Biochemist: The target is a UDP-glucuronosyltransferase from Operophtera brumata, possibly just one domain. Its site spans helices and adjoining loops.

Target sequence: MFLSLLQDLKTFLDKSKYGVIYISFGTNAIPSQLPPEKIQMFVKVFSQLPYDVVWKWDKDELPGRTENIRLSKWLPQSDLLRHSKIKLFITQGGLQSTDEAINAGVPLLAVPLLGDQWYNAEKYVRYTIGKKVEMGTLKEVELKSAIESIIGDERYLSCIVSIFSYSVNKE

Starting minibinder: MEELERELDEVFSEGERYWRRRGNPDMVDRVRAVLRFLIRALRSAAERGNRRLLRKAKELIRKVIEIMREKLRR

The two are predicted to dock like this:
């Protein structure tokens, strides 16, 4: 059973033309219990992007889901992040997920929900390894812009190099 | 491409040791993170066939290797 699910996941990733966004709000959040208007904002933004999406989701259904969004209750997150088609990890900013993304070299978009997640999100910005957004004030345009600037903007890579080079010389 | 990745890894490993000896954990973490992101960016550009991005990634990697070497020479 798990072997066929892993093969289906691998096929989904391998076939993606423009890359895949992985989204997970961690194991302590039940994503179907987040505010429906915020969930639908993510669904709407994903439907407007050329990327495919793997979403760690607790139910079989997600209203408004388009064919580019694959839901899964269980995912081998560390292995998934190492797949070359994964271009972005949208996460709440947990310590383990942060370490896994950094080790895989996957840029992060933090959506902090609780506790120390805001601190981890600031690390993404300080290290220039991702961006952060605030769920409470987040709008469609902001979410779409954040995603596109990370995945589709080669200037983001230049920014990483410039800021790191400054740090090397300073430290 | 494999040679560039190896060179990047070697220089950044030396950088990691340099800042560890100086007790600078923030720079150790930055070195690790940037290495992984650059390698992934290079591989992703090659896999997608995005020649413009691949050329840019190689340029940036060579630049950061030289900057690191100059720093570590001191």
């Amino acid at each position: 059973m798990f072997l066929s699910l892993l093969q289906d996941l691998k096929t989904f990733l391998d076939k993606s033309k423009y890359g895949v966004i992985y989204i997970s709000f961690g194991t302590n959040a039940i994503p179907s219990q987040l505010p429906p208007e915020k969930i639908q904002m993510f669904v709407k933004v994903f439907s407007q992007l050329p990327y495919d999406v793997v979403w760690k989701w607790d139910k079989d259904e997600l209203p408004g889901r388009t064919e580019n969004i694959r839901l899964s209750k269980w995912l081998p997150q560390s292995d998934l992040l190492r797949h070359s088609k994964i271009k972005l990890f949208i996460t709440q900013g947990g310590l383990q997920s942060t370490d896994e993304a950094i080790n895989a070299g996957v840029p992060l978009l933090a959506v902090p929900l609780l506790g120390d997640q805001w601190y981890n999100a600031e690390k993404y910005v300080r290290y220039t390894i991702g961006k952060k957004v605030e769920m409470g004030t987040l709008k469609e345009v902001e979410l779409k812009s954040a995603i596109e600037s990370i995945i589709g903007d080669e200037r983001y890579l230049s920014c990483i190099v410039s800021i790191f080079s400054y740090s090397v010389n300073k430290e | 491409m494999e040679e560039l990745e190896r060179e990047l890894d070697e220089v950044f490993s030396e950088g990691e040791r340099y800042w560890r000896r100086r007790g600078n954990p923030d720079m150790v973490d930055r070195v690790r993170a940037v290495l992984r992101f650059l390698i992934r960016a290079l591989r992703s550009a090659a896999e997608r066939g995005n020649r413009r991005l691949l050329r840019k990634a190689k340029e940036l990697i060579r630049k950061v290797i030289e900057i690191m070497r100059e720093k570590l020479r001191r």

Structural biologist: All structures and outcomes here are computed, not measured. The binder ends at residue 74, and every higher number we mention belongs to the target. Each round is compared with the template, the best design so far.

Biochemist: What's the predicted outcome of p.Met27Ala + p.Val34Tyr + p.Glu47Pro?

Structural biologist: A large reduction, with no reliable pose. Alanine probably gives up Met27's packing around target Val168, tyrosine may crowd Phe164, and proline tends to disrupt helices.

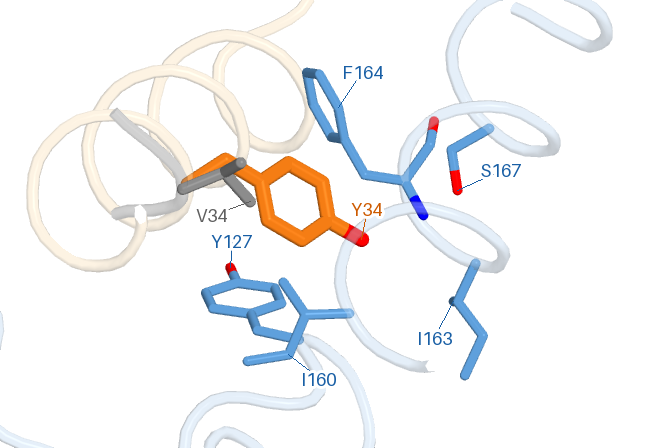
p.Val34Tyr overlaid on the earlier pose near Phe164, with the old side chain gray, the new orange and target residues blue. Here and below, any dashes link polar atoms that lie close in one sampled model; the text goes by what most predictions agree on, which may be fewer bonds.

Biochemist: Does p.Arg52Met + p.Val64Phe + p.Ile67Leu improve predicted binding?

Structural biologist: No, a severe regression, again without a trustworthy pose. Methionine cannot keep Arg52's salt bridge to target Glu154, and the other mutations reshape side chains that rest against Phe164 and Val168.

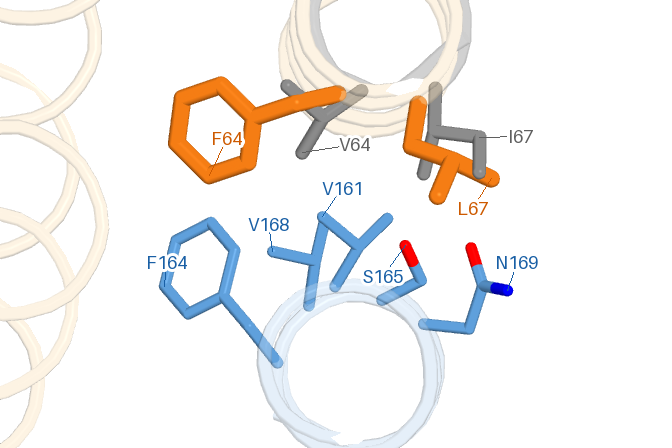
p.Val64Phe + p.Ile67Leu overlaid on the earlier pose near Phe164 and Val168.

Biochemist: Say we introduce p.Phe37Tyr + p.Leu53Ala. Gain, loss or no change?

Structural biologist: A predicted loss. The ring at 37 trades target Pro107 for Leu157, while Ala53 only grazes Glu154. The added hydroxyl may suit that nonpolar patch poorly.

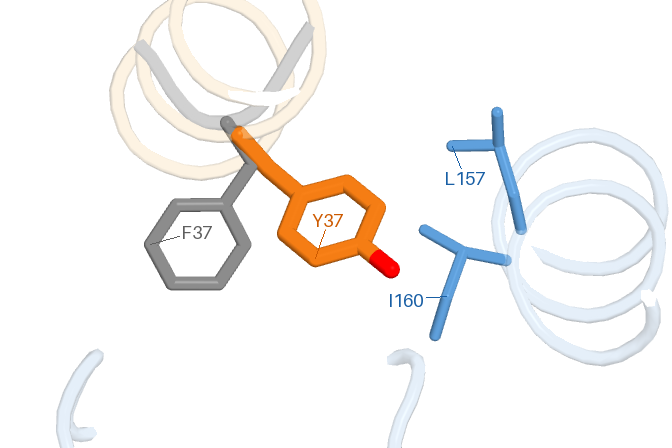
p.Phe37Tyr near Leu157 and Ile160, with the old binder overlaid on the new pose.

Biochemist: Does p.Arg30Tyr + p.Ala57Leu + p.Val64Glu push expected affinity up or down?

Structural biologist: Far down, and no dependable pose emerges. Glu64 puts charge where valine meets target Phe164, a plausible penalty, though either enlarged shape at 30 or 57 might also fit badly.

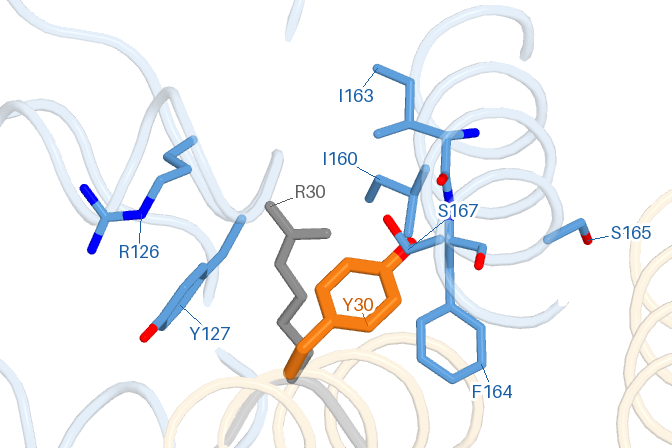
p.Arg30Tyr overlaid on the earlier pose near Arg126, Tyr127 and Phe164.

Biochemist: What comes of p.Leu38Met + p.Ala57Pro + p.Lys71Arg?

Structural biologist: A large predicted reduction, with the pose unresolved. Leu38 and Ala57 only brush the target, and Lys71 lies against Val168. I suspect proline distorts the binder's third helix.

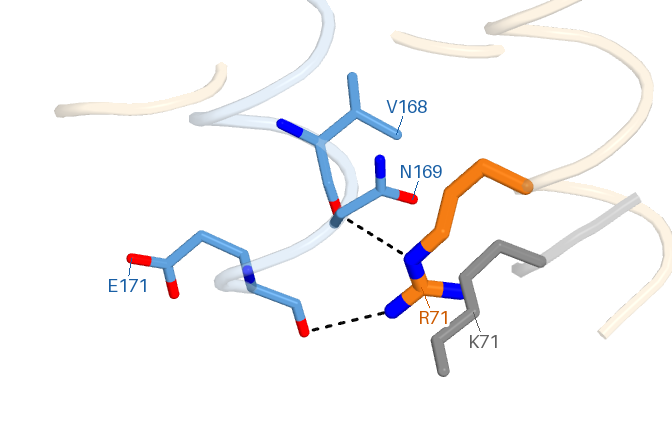
p.Lys71Arg near Val168, Asn169 and Glu171.

Biochemist: Is p.Pro25Tyr + p.Arg30Gln + p.Arg36Asn an improvement?

Structural biologist: Yes, a large predicted one, and it becomes the template. In the second helix, Gln30 keeps arginine's contacts with target Tyr127, Phe164 and Ser167 without putting positive charge beside Arg126, which probably helps. Asn36 hydrogen-bonds to Ile102's backbone, replacing a bond to Asn103. Tyr25 makes no stable contact.

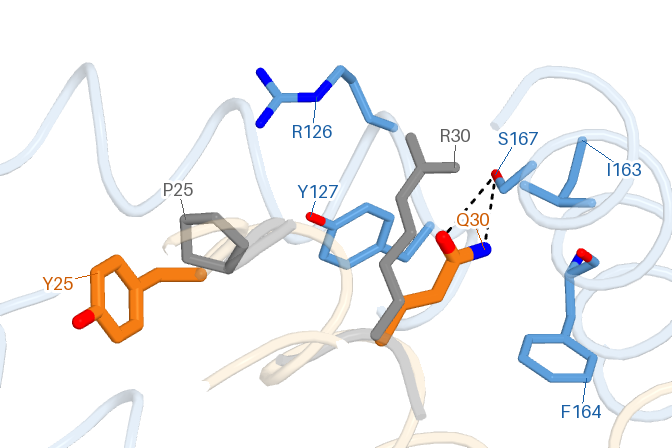
p.Pro25Tyr + p.Arg30Gln, shown with Arg126, Tyr127, Phe164 and Ser167.

Biochemist: Suppose we make p.Glu2Ala + p.Asp29Met. Gain or loss?

Structural biologist: A predicted gain, carried forward. Position 29 surrenders a salt bridge to target Lys123 but extends its packing from Ile102 to Tyr124, Tyr127 and Ile129. A flexible nonpolar chain seems to suit this patch. Position 2 stays off the interface.

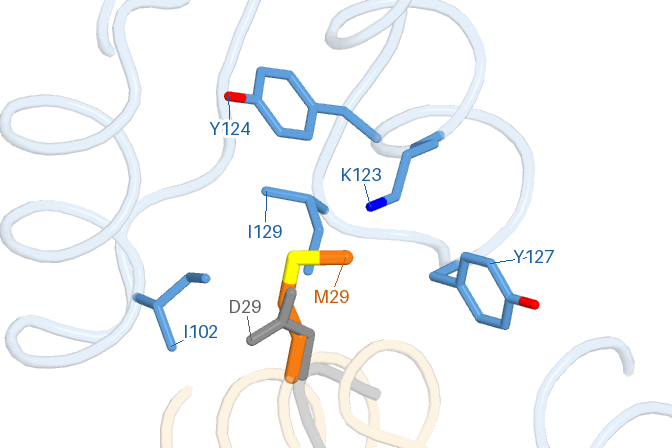
p.Asp29Met near Ile102, Tyr124, Tyr127 and Ile129.

Biochemist: Which way does p.Lys71Glu + p.Arg74Phe move affinity?

Structural biologist: Down, in the prediction. Glu71 still touches target Val168 but cannot donate lysine's hydrogen bond to its backbone. Phe74 finds no lasting partner.

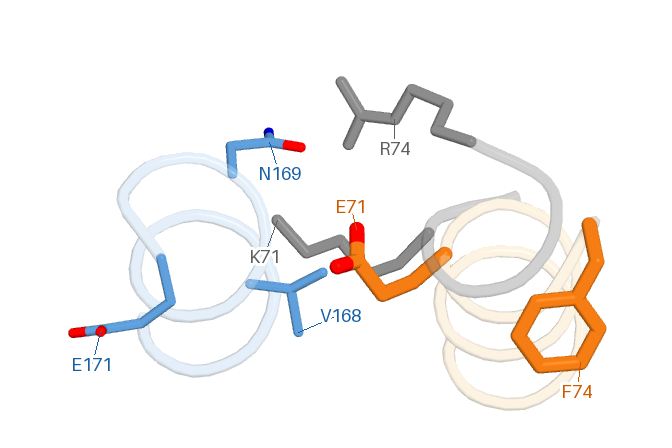
p.Lys71Glu + p.Arg74Phe near Val168, Asn169 and Glu171.

Biochemist: What's the outcome of p.Asp26Ser + p.Gln30Arg + p.Asn36Arg?

Structural biologist: A large predicted reduction. Ser26 loses aspartate's salt bridge to target Lys123, Arg30 lets go of Tyr127 and Thr128, and Arg36 loses Ile102. That fits a preference for neutral amides at 30 and 36, although the serine confounds the comparison.

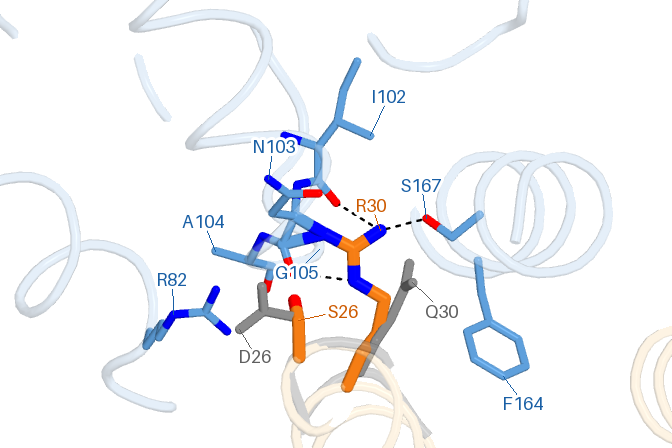
p.Asp26Ser + p.Gln30Arg, shown with Ile102, Phe164 and Ser167, with the old binder overlaid on the new pose.

Biochemist: Does p.Met29Ile + p.Arg52Leu + p.Lys63Glu improve binding?

Structural biologist: No, a predicted regression. Ile29 loses both target tyrosines, perhaps lacking methionine's reach, and Leu52 cannot pair with Glu154. Glu63 retains lysine's contact with Val161.

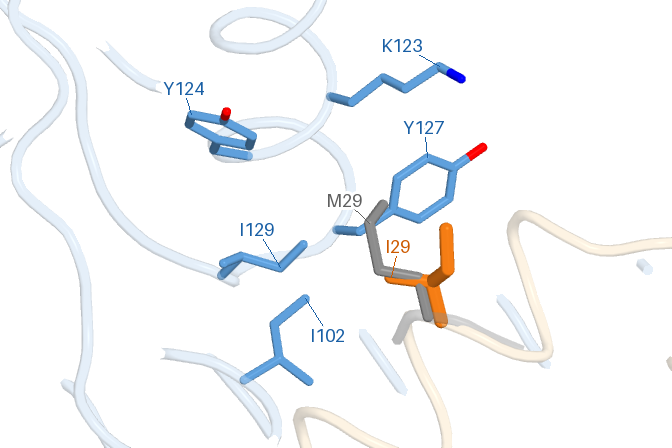
p.Met29Ile near Ile102, Tyr124, Tyr127 and Ile129.

Biochemist: Say we build p.Arg32Glu + p.Phe37Trp. Gain or loss?

Structural biologist: A heavy predicted loss. Glu32 forfeits arginine's salt bridge to target Asp99 and hydrogen bond to Asn103. Trp37 touches more of the target, but Met29 comes off Tyr124 and Ile129, suggesting the larger ring displaces it.

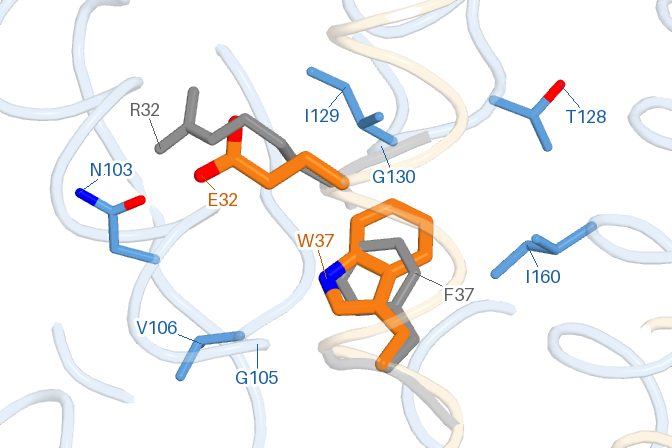
p.Arg32Glu + p.Phe37Trp near Asn103, Ile129 and Ile160.

Biochemist: Does p.Met29Phe + p.Arg32Met + p.Arg48Tyr send affinity up or down?

Structural biologist: Down, as modelled. Phe29 keeps most of methionine's packing, and Tyr48 replaces a like-charge encounter with target Lys87 by packing against it. Met32, however, loses the Asp99 and Asn103 bonds, which may outweigh that.

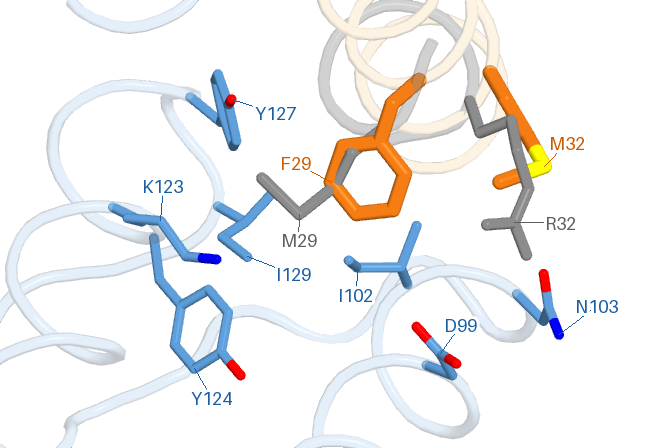
p.Met29Phe + p.Arg32Met near Asp99, Asn103 and Tyr127.

Biochemist: What results from p.Leu8Phe + p.Phe12Met + p.Leu53Arg?

Structural biologist: A predicted improvement, giving a new template. Leu53 has no steady partner by now, whereas Arg53 joins Arg52 in pairing with target Glu154, a likely contributor. In the first helix, Met12 keeps the Phe164 contact and Phe8 stays off the target.

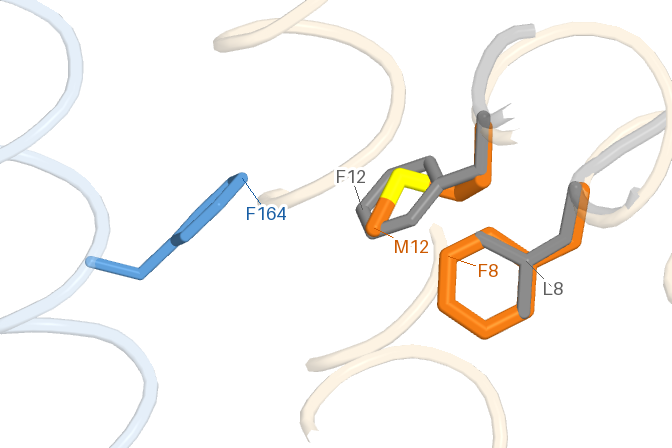
p.Leu8Phe + p.Phe12Met, shown with Phe164.

Biochemist: Is p.Arg40Tyr + p.Glu47Gln + p.Val64Leu an improvement?

Structural biologist: No, a major predicted regression. Arg40 hydrogen-bonds to the target backbone at Leu81, His83, Ile86 and Ala104. Tyrosine keeps Ile86 and finds Ser84 and Lys87, but its hydroxyl probably cannot replace that network. Gln47 and Leu64 keep their predecessors' contacts.

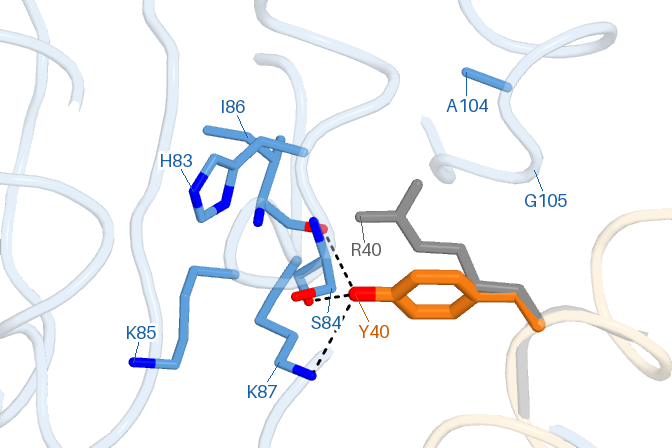
p.Arg40Tyr near His83, Ser84, Ile86 and Ala104.

Biochemist: Suppose we introduce p.Met27Tyr + p.Arg52Lys + p.Leu60Ile. Gain or loss?

Structural biologist: A large predicted loss. Tyr27 gains a backbone bond to target Ser167 but leaves Val168. Lys52 loses the Glu154 salt bridge despite staying positive, and Ile60 loses Ser158. Shape seems to matter alongside charge.

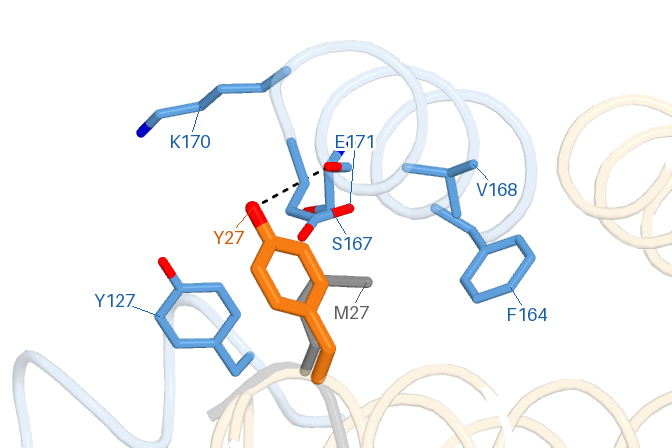
p.Met27Tyr near Tyr127, Ser167, Val168 and Glu171.

Biochemist: Which way does p.Asn24Val + p.Arg40Asp + p.Leu60Met push affinity?

Structural biologist: Sharply down in the prediction, with no credible pose. Asp40 cannot donate arginine's hydrogen bonds and may repel the backbone oxygens there. Val24 cannot replace asparagine's bond to target Glu171, and Met60 alters a side chain resting on Leu157.

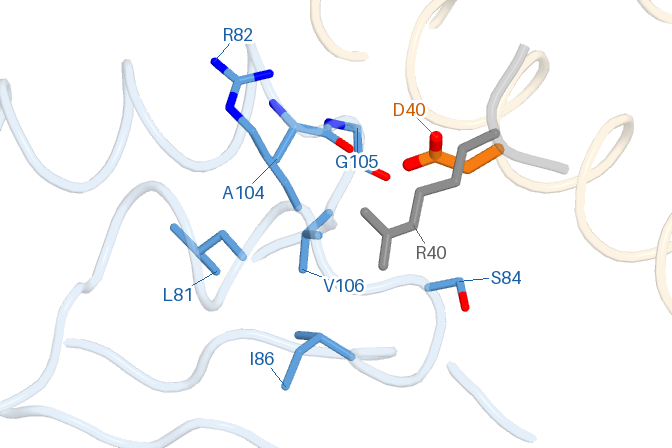
p.Arg40Asp overlaid on the earlier pose near Leu81, Ile86 and Ala104.

Biochemist: What's the outcome of p.Met29Gly + p.Ile67Asn?

Structural biologist: A large predicted reduction. Gly29 abandons the patch around target Tyr127 and may loosen its helix. Asn67 bonds to Ser165 and Asn169 but leaves Phe164, apparently a poor trade.

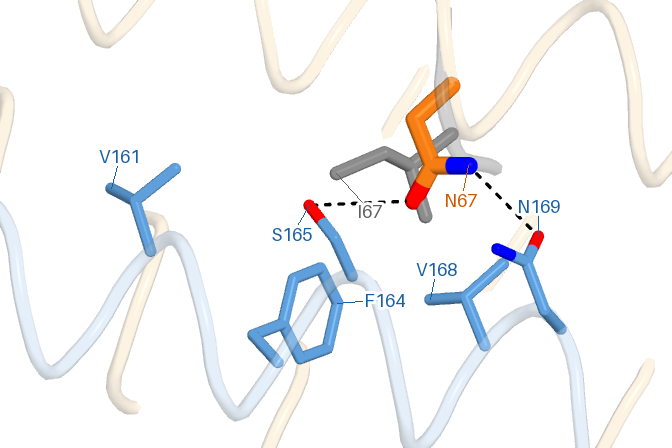
p.Ile67Asn near Phe164, Ser165 and Asn169.

Biochemist: Which design is best overall?

Structural biologist: The template carrying p.Glu2Ala + p.Leu8Phe + p.Phe12Met + p.Pro25Tyr + p.Asp29Met + p.Arg30Gln + p.Arg36Asn + p.Leu53Arg. Its predicted binding is far better than the start's, with a confidently modelled interface.

Final sequence: MAELEREFDEVMSEGERYWRRRGNYDMVMQVRAVLNFLIRALRSAAERGNRRRLRKAKELIRKVIEIMREKLRR

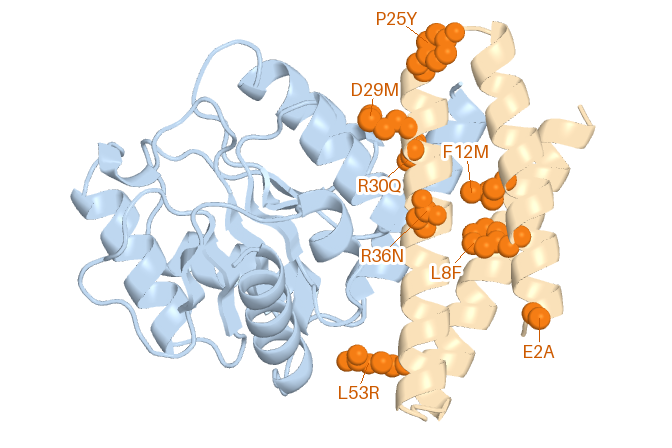
The final complex, with the target pale blue, the binder pale orange and changed side chains as orange spheres.

Biochemist: What does this target want from a binder?

Structural biologist: Mutations always come in groups, so individual preferences are inferences. The predictions favor nonpolar packing around target Phe164 and Val168, from binder Met12, Trp19, Met27, Val31, Val34, Val64, Ile67 and Met68, with Leu60 nearby. They favor methionine at 29 against Tyr127 and Ile129, and phenylalanine at 37 against Pro107 and Ile160.

On the polar side, they favor Arg40 for the target backbone, Arg32 for Asn103, arginines at 52 and 53 for Glu154, Asp26 for Lys123, Lys71 for Val168's backbone, and neutral amides at 30 and 36. They disfavor new mid-helix prolines or glycines, larger rings at 37, positive charge beside Arg126, polar replacements at 64 or 67, and any tested substitute for Arg40.